Shaping a nanobody against a DUF86 protein

The target is a DUF86 domain-containing protein from Subtercola boreus. The site spans a highly charged helical stretch from Asp24 to Thr35, a second around Glu124 to Arg128, and the tail ending at Ile136.

Target sequence: MCSTPRDCAVNPEAREAERWERVDRTLEEVLDRLTQLEALGVRGRAQFDDESTLISLAAHSLLIQVGEAAKDLPEAFRSQHGQVSWKSLIGIRDRAAHLYNLIDWDVIFTTIVRDIPRDRAAVETIVRERGARPGI

Starting nanobody: QVQLQESGGGLVQPGGSLRLSCIASGRTFSIARMGWFRQVPGKERTFVSGIFWVIGSTYYVNSVKGRFTISRDRAKNTVYLQMNSLKPEDTAVYYCAARDFREPGLYWGQGTQVTVSS

The two are predicted to dock like this:
């Protein structure tokens, strides 16, 4: 990590390390959100449809957060890791940004139970492979 | 803000065991990793072991592999370090650390002394 702004300007390795660290934090956020979404889907359609459980509201919020985090990743990084459906995650965020009563909850639930687990597993693999370095 | 509180340090003989605990409090919902570092007086703090908070994957510096085990209990917001087959070289102040995925840098505990001596 750079000790001063001047160190960053003349030390390309320190600048690269800071960019790498931000990418990893963003990936860990994506993994966290996807893991929570997957857990909501496992609870089943009946609980998802039951307004008193607040599960659909939580799922809505998590989908927006996943999409925002995915957008924050550099395009070059997303292109290198096509095993994750980045475009779909970003696109679902755009659809989920509509007013709550306009949301197609059938599509949302289907996404959560069919698509999210695949992307979660792929992101988890990326995180494990990148996190084999000393430190936290 | 995340606050970290270590416990479980002490004096043990070579070959003995200790279990360190670290409880996290405050805004803990975005913790990405937790881990342990140690510091010998006059030297820099060094990494010992880490754990990915959600997925539970663990990793270690080579000098402690097979002897130390990191684990966590997410319900209790607690990370543990089981230290077996302790050596005099393990003598240090042990610090708990946490990484939040929203912020750069680490949160630190105050440290707990581990002394391995005859």
């Amino acid at each position: 990590m750079c000790s001063t702004p001047r160190d960053c300007a003349v030390n390309p390795e320190a600048r690269e390390a800071e960019r790498w660290e931000r990418v990893d934090r963003t990936l860990e956020e994506v993994l966290d959100r996807l893991t929570q979404l997957e857990a909501l889907g496992v609870r089943g359609r009946a609980q998802f449809d039951d307004e008193s459980t607040l599960i659909s509201l939580a799922a809505h919020s998590l989908l927006i957060q996943v999409g925002e985090a995915a957008k924050d990743l550099p395009e070059a990084f997303r292109s290198q890791h096509g095993q994750v459906s980045w475009k779909s995650l970003i696109g679902i965020r755009d659809r989920a940004a509509h007013l709550y009563n306009l949301i197609d909850w059938d599509v949302i639930f289907t996404t959560i139970v069919r698509d999210i687990p695949r992307d979660r597993a792929a992101v988890e693999t990326i995180v494990r492979e990148r996190g084999a370095r000393p430190g936290i | 803000q995340v606050q970290l509180q270590e416990s479980g340090g002490g004096l043990v003989q070579p070959g003995g065991s200790l279990r360190l605990s670290c409880i996290a409090s405050g805004r803990t919902f975005s913790i990405a990793r937790m881990g342990w570092f140690r510091q010998v007086p006059g030297k820099e703090r060094t990494f010992v072991s880490g754990i990915f908070w959600v997925i539970g994957s663990t990793y270690y510096v080579n000098s402690v592999k097979g002897r130390f085990t990191i684990s966590r209990d997410r319900a209790k917001n607690t990370v543990y370090l089981q230290m077996n087959s302790l050596k005099p070289e393990d003598t240090a102040v042990y610090y708990c650390a946490a990484r939040d995925f929203r912020e750069p840098g680490l949160y630190w505990g105050q440290g707990t002394q581990v002394t391995v001596s005859s």

Numbering runs sequentially along each chain, with no antibody scheme. Every change is to the nanobody and starts from the best version so far, the working design. All structures are predicted, and each effect comes from comparing those models, with nothing measured.

Alanine 32, in the first binding loop (CDR1), rests against target Glu28. Does changing it to glycine tighten or loosen predicted binding? It tightens, and Gly32 enters the working design. Glycine hardly reaches Glu28, but the nanobody's Phe52 now packs there, so losing the methyl group may let the surfaces settle closer.

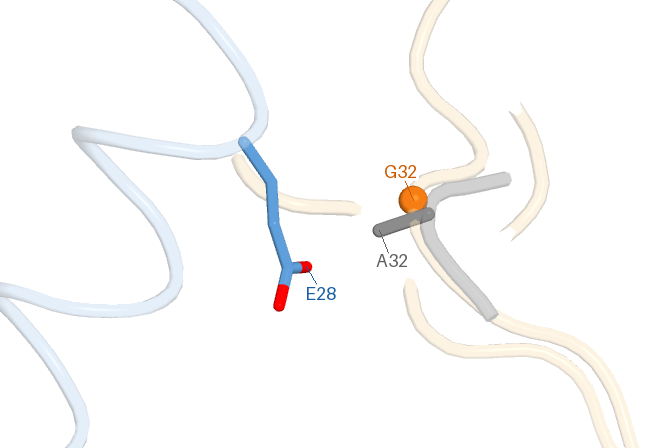
Alanine 32 to glycine beside Glu28, with the old side chain gray, the new one orange and target residues blue. In every panel, a dashed line is a polar contact in that particular model; only those that persist from model to model count as bonds in the text.

Next come serine 30 to methionine, glycine 32 to serine and phenylalanine 101 to isoleucine. Ser30 and Gly32 graze target Arg33 and Glu28 respectively, while Phe101, in CDR3, lies across target Arg25, Glu28, Glu29, Asp32 and Arg33. Is modelled binding better or worse? Far worse, with no reliable placement of the nanobody. Losing the broad ring is a plausible cause, though the three changes cannot be separated.

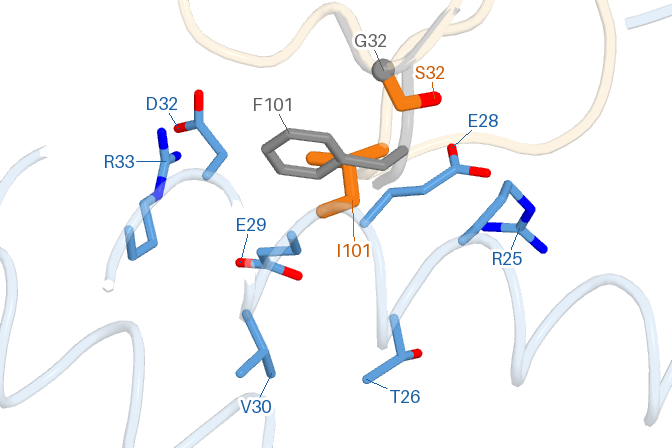
Phenylalanine 101 to isoleucine and glycine 32 to serine, overlaid on the earlier pose near target Arg25, Glu28 and Asp32.

Isoleucine 55, in CDR2, touches target Leu31, Glu124 and Arg128. Up, down or flat: predicted binding after changing it to valine? Down. Valine keeps only Leu31, and is probably one carbon too short to span both helices.

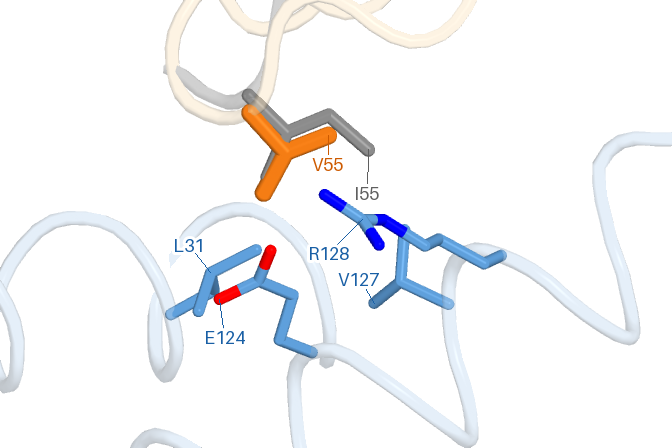
Isoleucine 55 to valine, with target Leu31, Glu124 and Arg128.

Glycine 35, at the end of CDR1, just brushes target Ile136. Is glycine 35 to tyrosine predicted to give the better binder? No, a worse one. The ring finds no stable partner and the nanobody's Arg33 loses Ile136, suggesting that the bulk disturbs its neighbors.

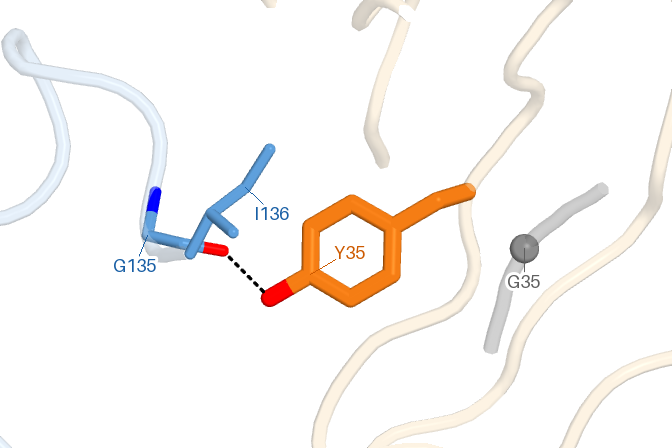
Glycine 35 to tyrosine, near target Gly135 and Ile136.

Phenylalanine 52, in CDR2, sits against target Glu28, Val127 and Ala132. With isoleucine there, does modelled binding tighten or loosen? Seemingly neither, and Phe52 stays. Isoleucine holds only Val127, but new contacts from the nanobody's Tyr59 and Arg99 may compensate.

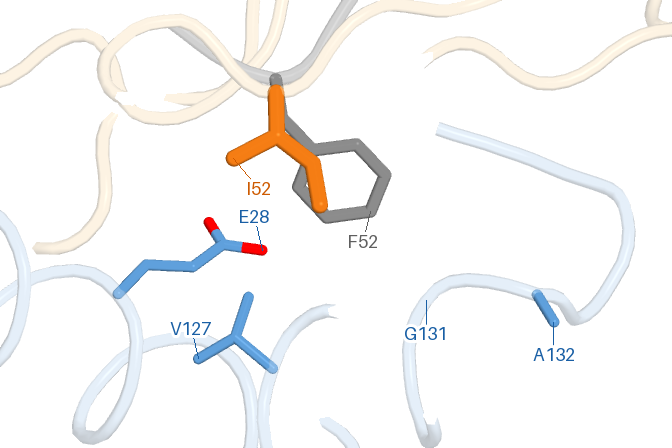
Phenylalanine 52 to isoleucine, with target Glu28, Val127 and Ala132.

Arginine 102, in CDR3, hydrogen-bonds to target Gln65 and lies near the like-charged target Arg33. Does changing it to lysine leave predicted binding better or worse? About equal, so arginine remains. Lysine trades the hydrogen bond for a salt bridge to target Glu29, apparently an even exchange.

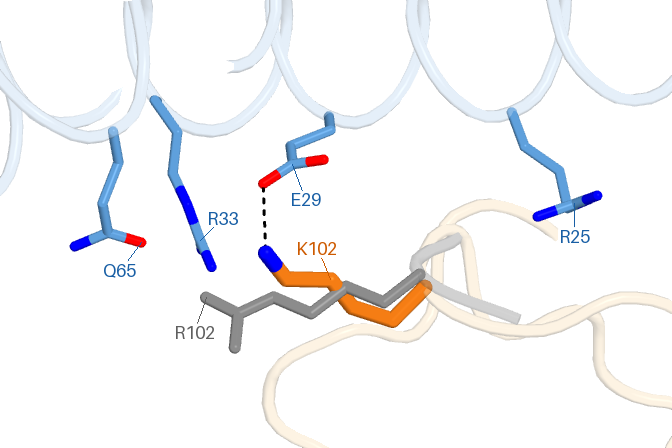
Arginine 102 to lysine, among target Glu29, Arg33 and Gln65.

Now arginine 33 to threonine and tyrosine 59 to tryptophan join arginine 102 to lysine. The nanobody's Arg33 forms a salt bridge with target Glu28 and touches Ile136, while Tyr59, in CDR2, meets target Ala132 and the Gly135 backbone. Up, down or flat? Sharply down in the prediction, which yields no dependable pose. Lysine was harmless alone, so the lost salt bridge is a suspect, but this step cannot clear the tryptophan.

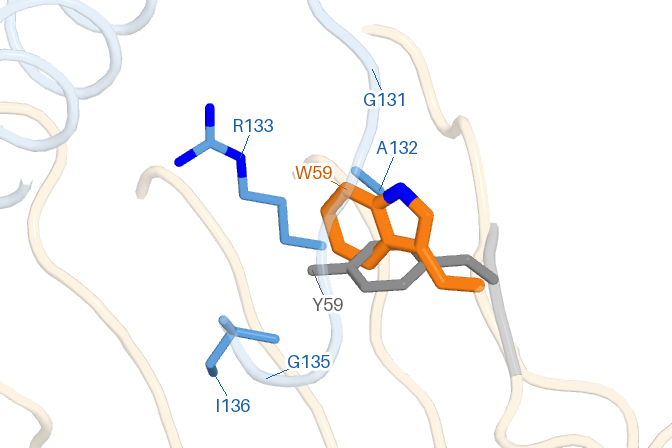
Tyrosine 59 to tryptophan, overlaid on the earlier pose near target Ala132, Gly135 and Ile136.

Phenylalanine 101 covers the charged helix and hydrogen-bonds through its backbone to target Arg25. Is phenylalanine 101 to leucine predicted to bind better? No, worse. The hydrogen bond survives, but packing shrinks to target Glu28. A flat ring probably suits the carbon stems of these charged side chains better.

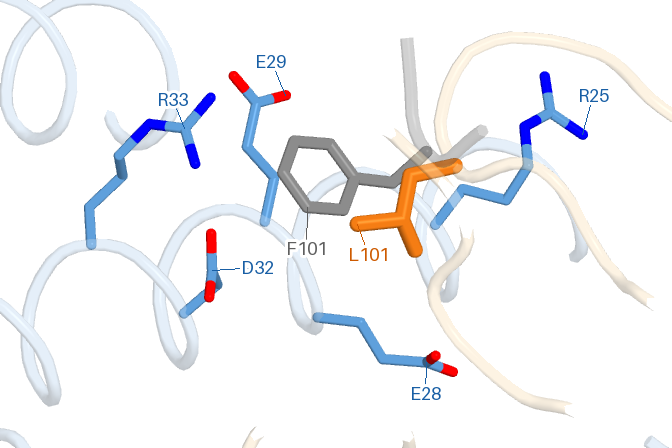
Phenylalanine 101 to leucine, with target Arg25, Glu28, Glu29, Asp32 and Arg33.

With phenylalanine 101 to valine, replacing that same ring on the helix, is predicted binding tightened or loosened? Greatly loosened, and the model cannot place the nanobody with confidence. Valine presumably covers too little, and this change alone could account for the earlier result with isoleucine.

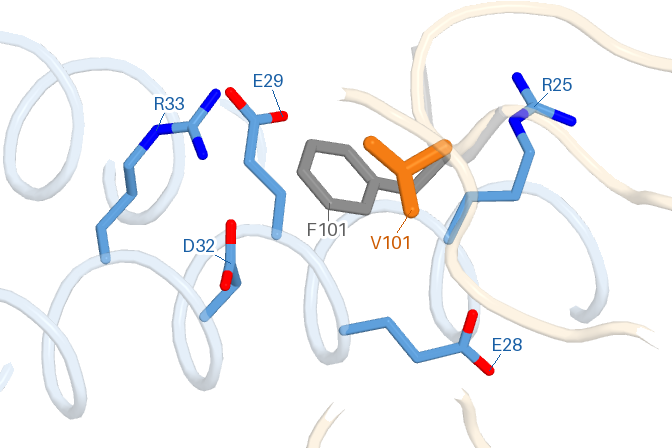
Phenylalanine 101 to valine, with target Arg25, Glu28, Glu29, Asp32 and Arg33.

This step combines phenylalanine 29 to serine, serine 30 to asparagine and phenylalanine 52 to isoleucine. The two CDR1 residues only skim the target around Arg33, while Phe52 touches target Glu28, Val127 and Ala132. Is predicted binding better or worse? Better, and all three are carried forward. Asn30 and the Ser29 backbone hydrogen-bond to target Arg33, Ile52 packs on target Glu28 and Ala132, and the framework's Arg74 gains a salt bridge to target Asp32. Ile52 was neutral alone, which points toward the polar pair without isolating either.

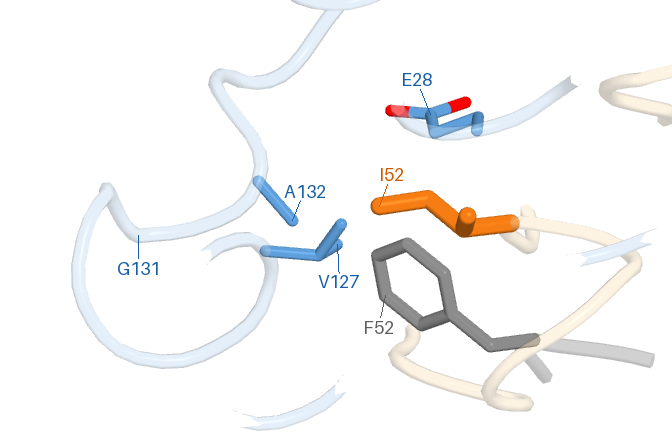
Phenylalanine 52 to isoleucine, with target Glu28, Val127 and Ala132.

Valine 54, in CDR2, now lies against target Leu31 and Asp32. Up, down or flat for modelled binding with histidine instead? Down. Histidine hydrogen-bonds to Asp32 but leaves Leu31, and the Arg74 salt bridge and Ser29 hydrogen bond disappear. The new bond seems to cost more than it returns.

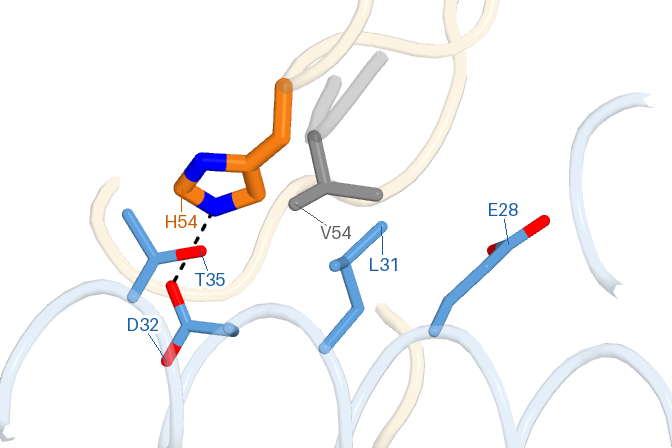
Valine 54 to histidine, beside target Leu31 and Asp32.

In this working design, phenylalanine 101 packs against target Glu28, Glu29 and Asp32. Is changing it to leucine predicted to help here? No, it is worse again. Leucine loses Asp32 and the backbone bond to target Arg25, consistent with too little coverage.

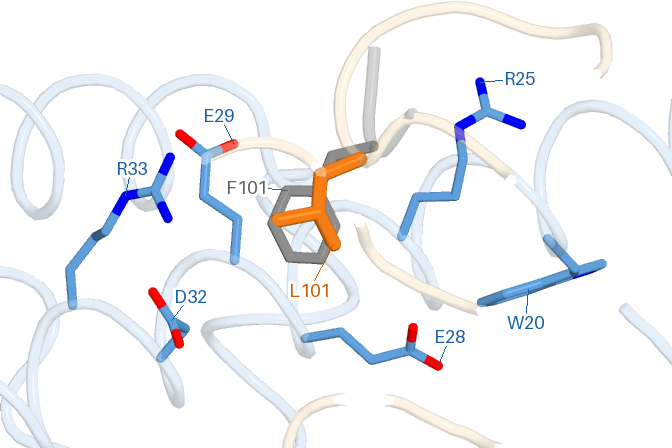
Phenylalanine 101 to leucine, with target Arg25, Glu28, Glu29 and Asp32.

Tyrosine 59 now touches only target Pro134. With tyrosine 59 to tryptophan on its own, is predicted binding tightened or loosened? Tightened, and Trp59 joins the working design. It hydrogen-bonds to the backbone of target Arg133 and Gly135 and packs against both, plus Ile136. The larger ring likely gives the tail more to lie against. That makes Thr33 a likelier cause of the earlier collapse, although the background differed.

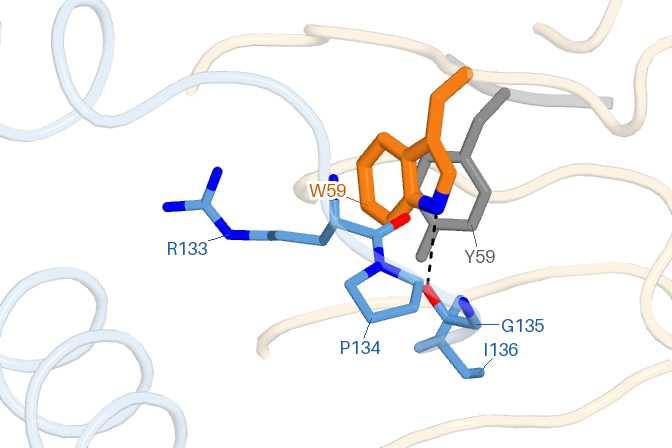
Tyrosine 59 to tryptophan, along target Arg133 to Ile136.

Next are glycine 35 to tyrosine, serine 57 to threonine and arginine 102 to lysine. Gly35 and Ser57 lightly touch target Ile136 and Arg128 respectively, and Arg102 now pairs with target Glu29. Better or worse in the model? About equal, and none is kept. Lysine retains the salt bridge, Thr57 makes only glancing contact and Tyr35 nothing steady. The pose shifts, and the contacts do not explain why tyrosine is tolerated this time.

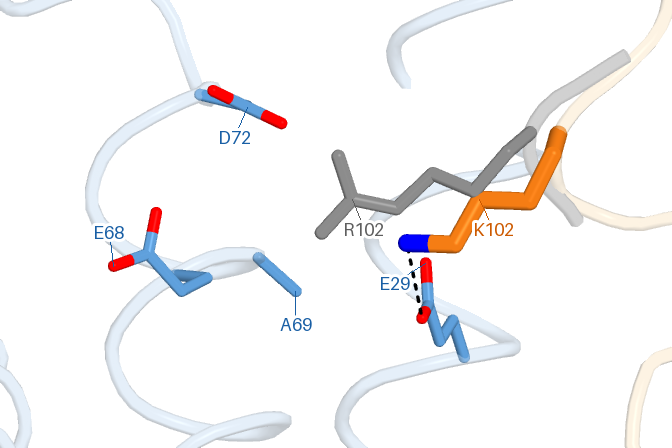
Arginine 102 to lysine, with target Glu29, Glu68 and Asp72.

Glycine 32 still scarcely meets target Glu28. Up, down or flat: predicted binding after changing it to tyrosine? Down. The ring reaches target Arg25 and Glu28, but the nanobody's Ser29 loses its hydrogen bond and Arg99 comes off Arg25. As the alanine comparison suggested, this spot seems to prefer minimal bulk.

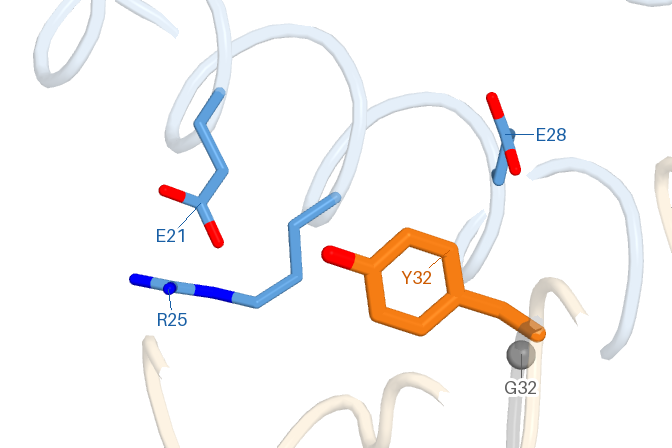
Glycine 32 to tyrosine, near target Glu21, Arg25 and Glu28.

Isoleucine 55 now contacts target Glu124 and Arg128. Is isoleucine 55 to valine predicted to bind better in this setting? No, worse. Valine touches target Leu31 and Glu124 but again misses Arg128, so reach probably matters.

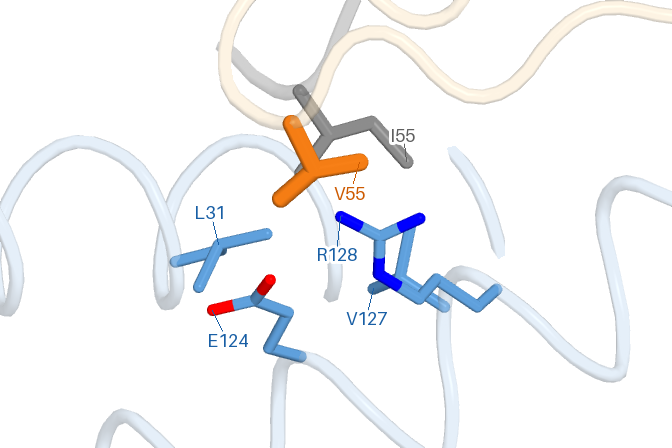
Isoleucine 55 to valine, with target Leu31, Glu124 and Arg128.

Phenylalanine 101 rests on target Glu28, Glu29, Asp32 and Arg33. With tryptophan there, does modelled binding tighten or loosen? It loosens. Tryptophan keeps the same partners, so its own contacts do not explain the drop. The nanobody's Ser29 loses its hydrogen bond and Arg102 nears the like-charged target Arg33, perhaps signs of crowding.

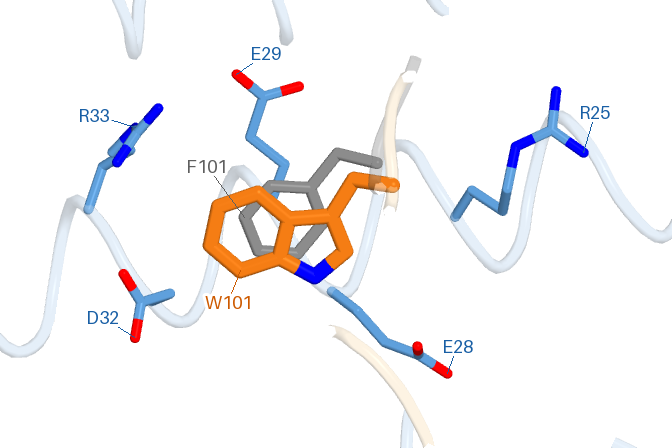
Phenylalanine 101 to tryptophan, with target Arg25, Glu28, Glu29, Asp32 and Arg33.

The best design overall carries Ser29, Asn30, Gly32, Ile52 and Trp59. It is predicted to bind far better than the starting nanobody, with a confidently modelled interface.

Final nanobody: QVQLQESGGGLVQPGGSLRLSCIASGRTSNIGRMGWFRQVPGKERTFVSGIIWVIGSTWYVNSVKGRFTISRDRAKNTVYLQMNSLKPEDTAVYYCAARDFREPGLYWGQGTQVTVSS

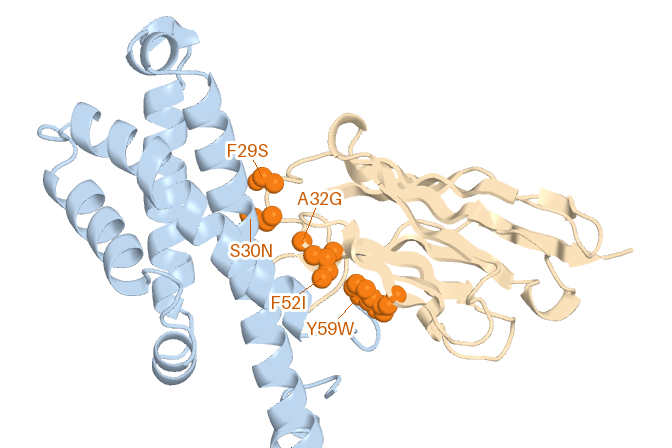
The final complex, target pale blue and nanobody pale orange, with changed side chains as orange spheres.

On the charged helix, the predictions favor phenylalanine at nanobody position 101, ahead of both smaller aliphatic residues and tryptophan. Around it, the nanobody's Arg33, Arg74 and Arg102 pair with target Glu28, Asp32 and Glu29 respectively, and lysine serves about as well at 102. The polar pair at 29 and 30, tested only together and with Ile52, meets target Arg33.

For the target's tail, the models favor tryptophan at 59, while the nanobody's Phe37, Arg99 and Leu106 gather around Ile136. CDR2 also wants hydrophobic side chains that fit: valine over histidine at 54, and isoleucine over valine at 55. The predictions argue against bulk at 32 and show no benefit from it at 35, where glycine leaves room for neighboring contacts.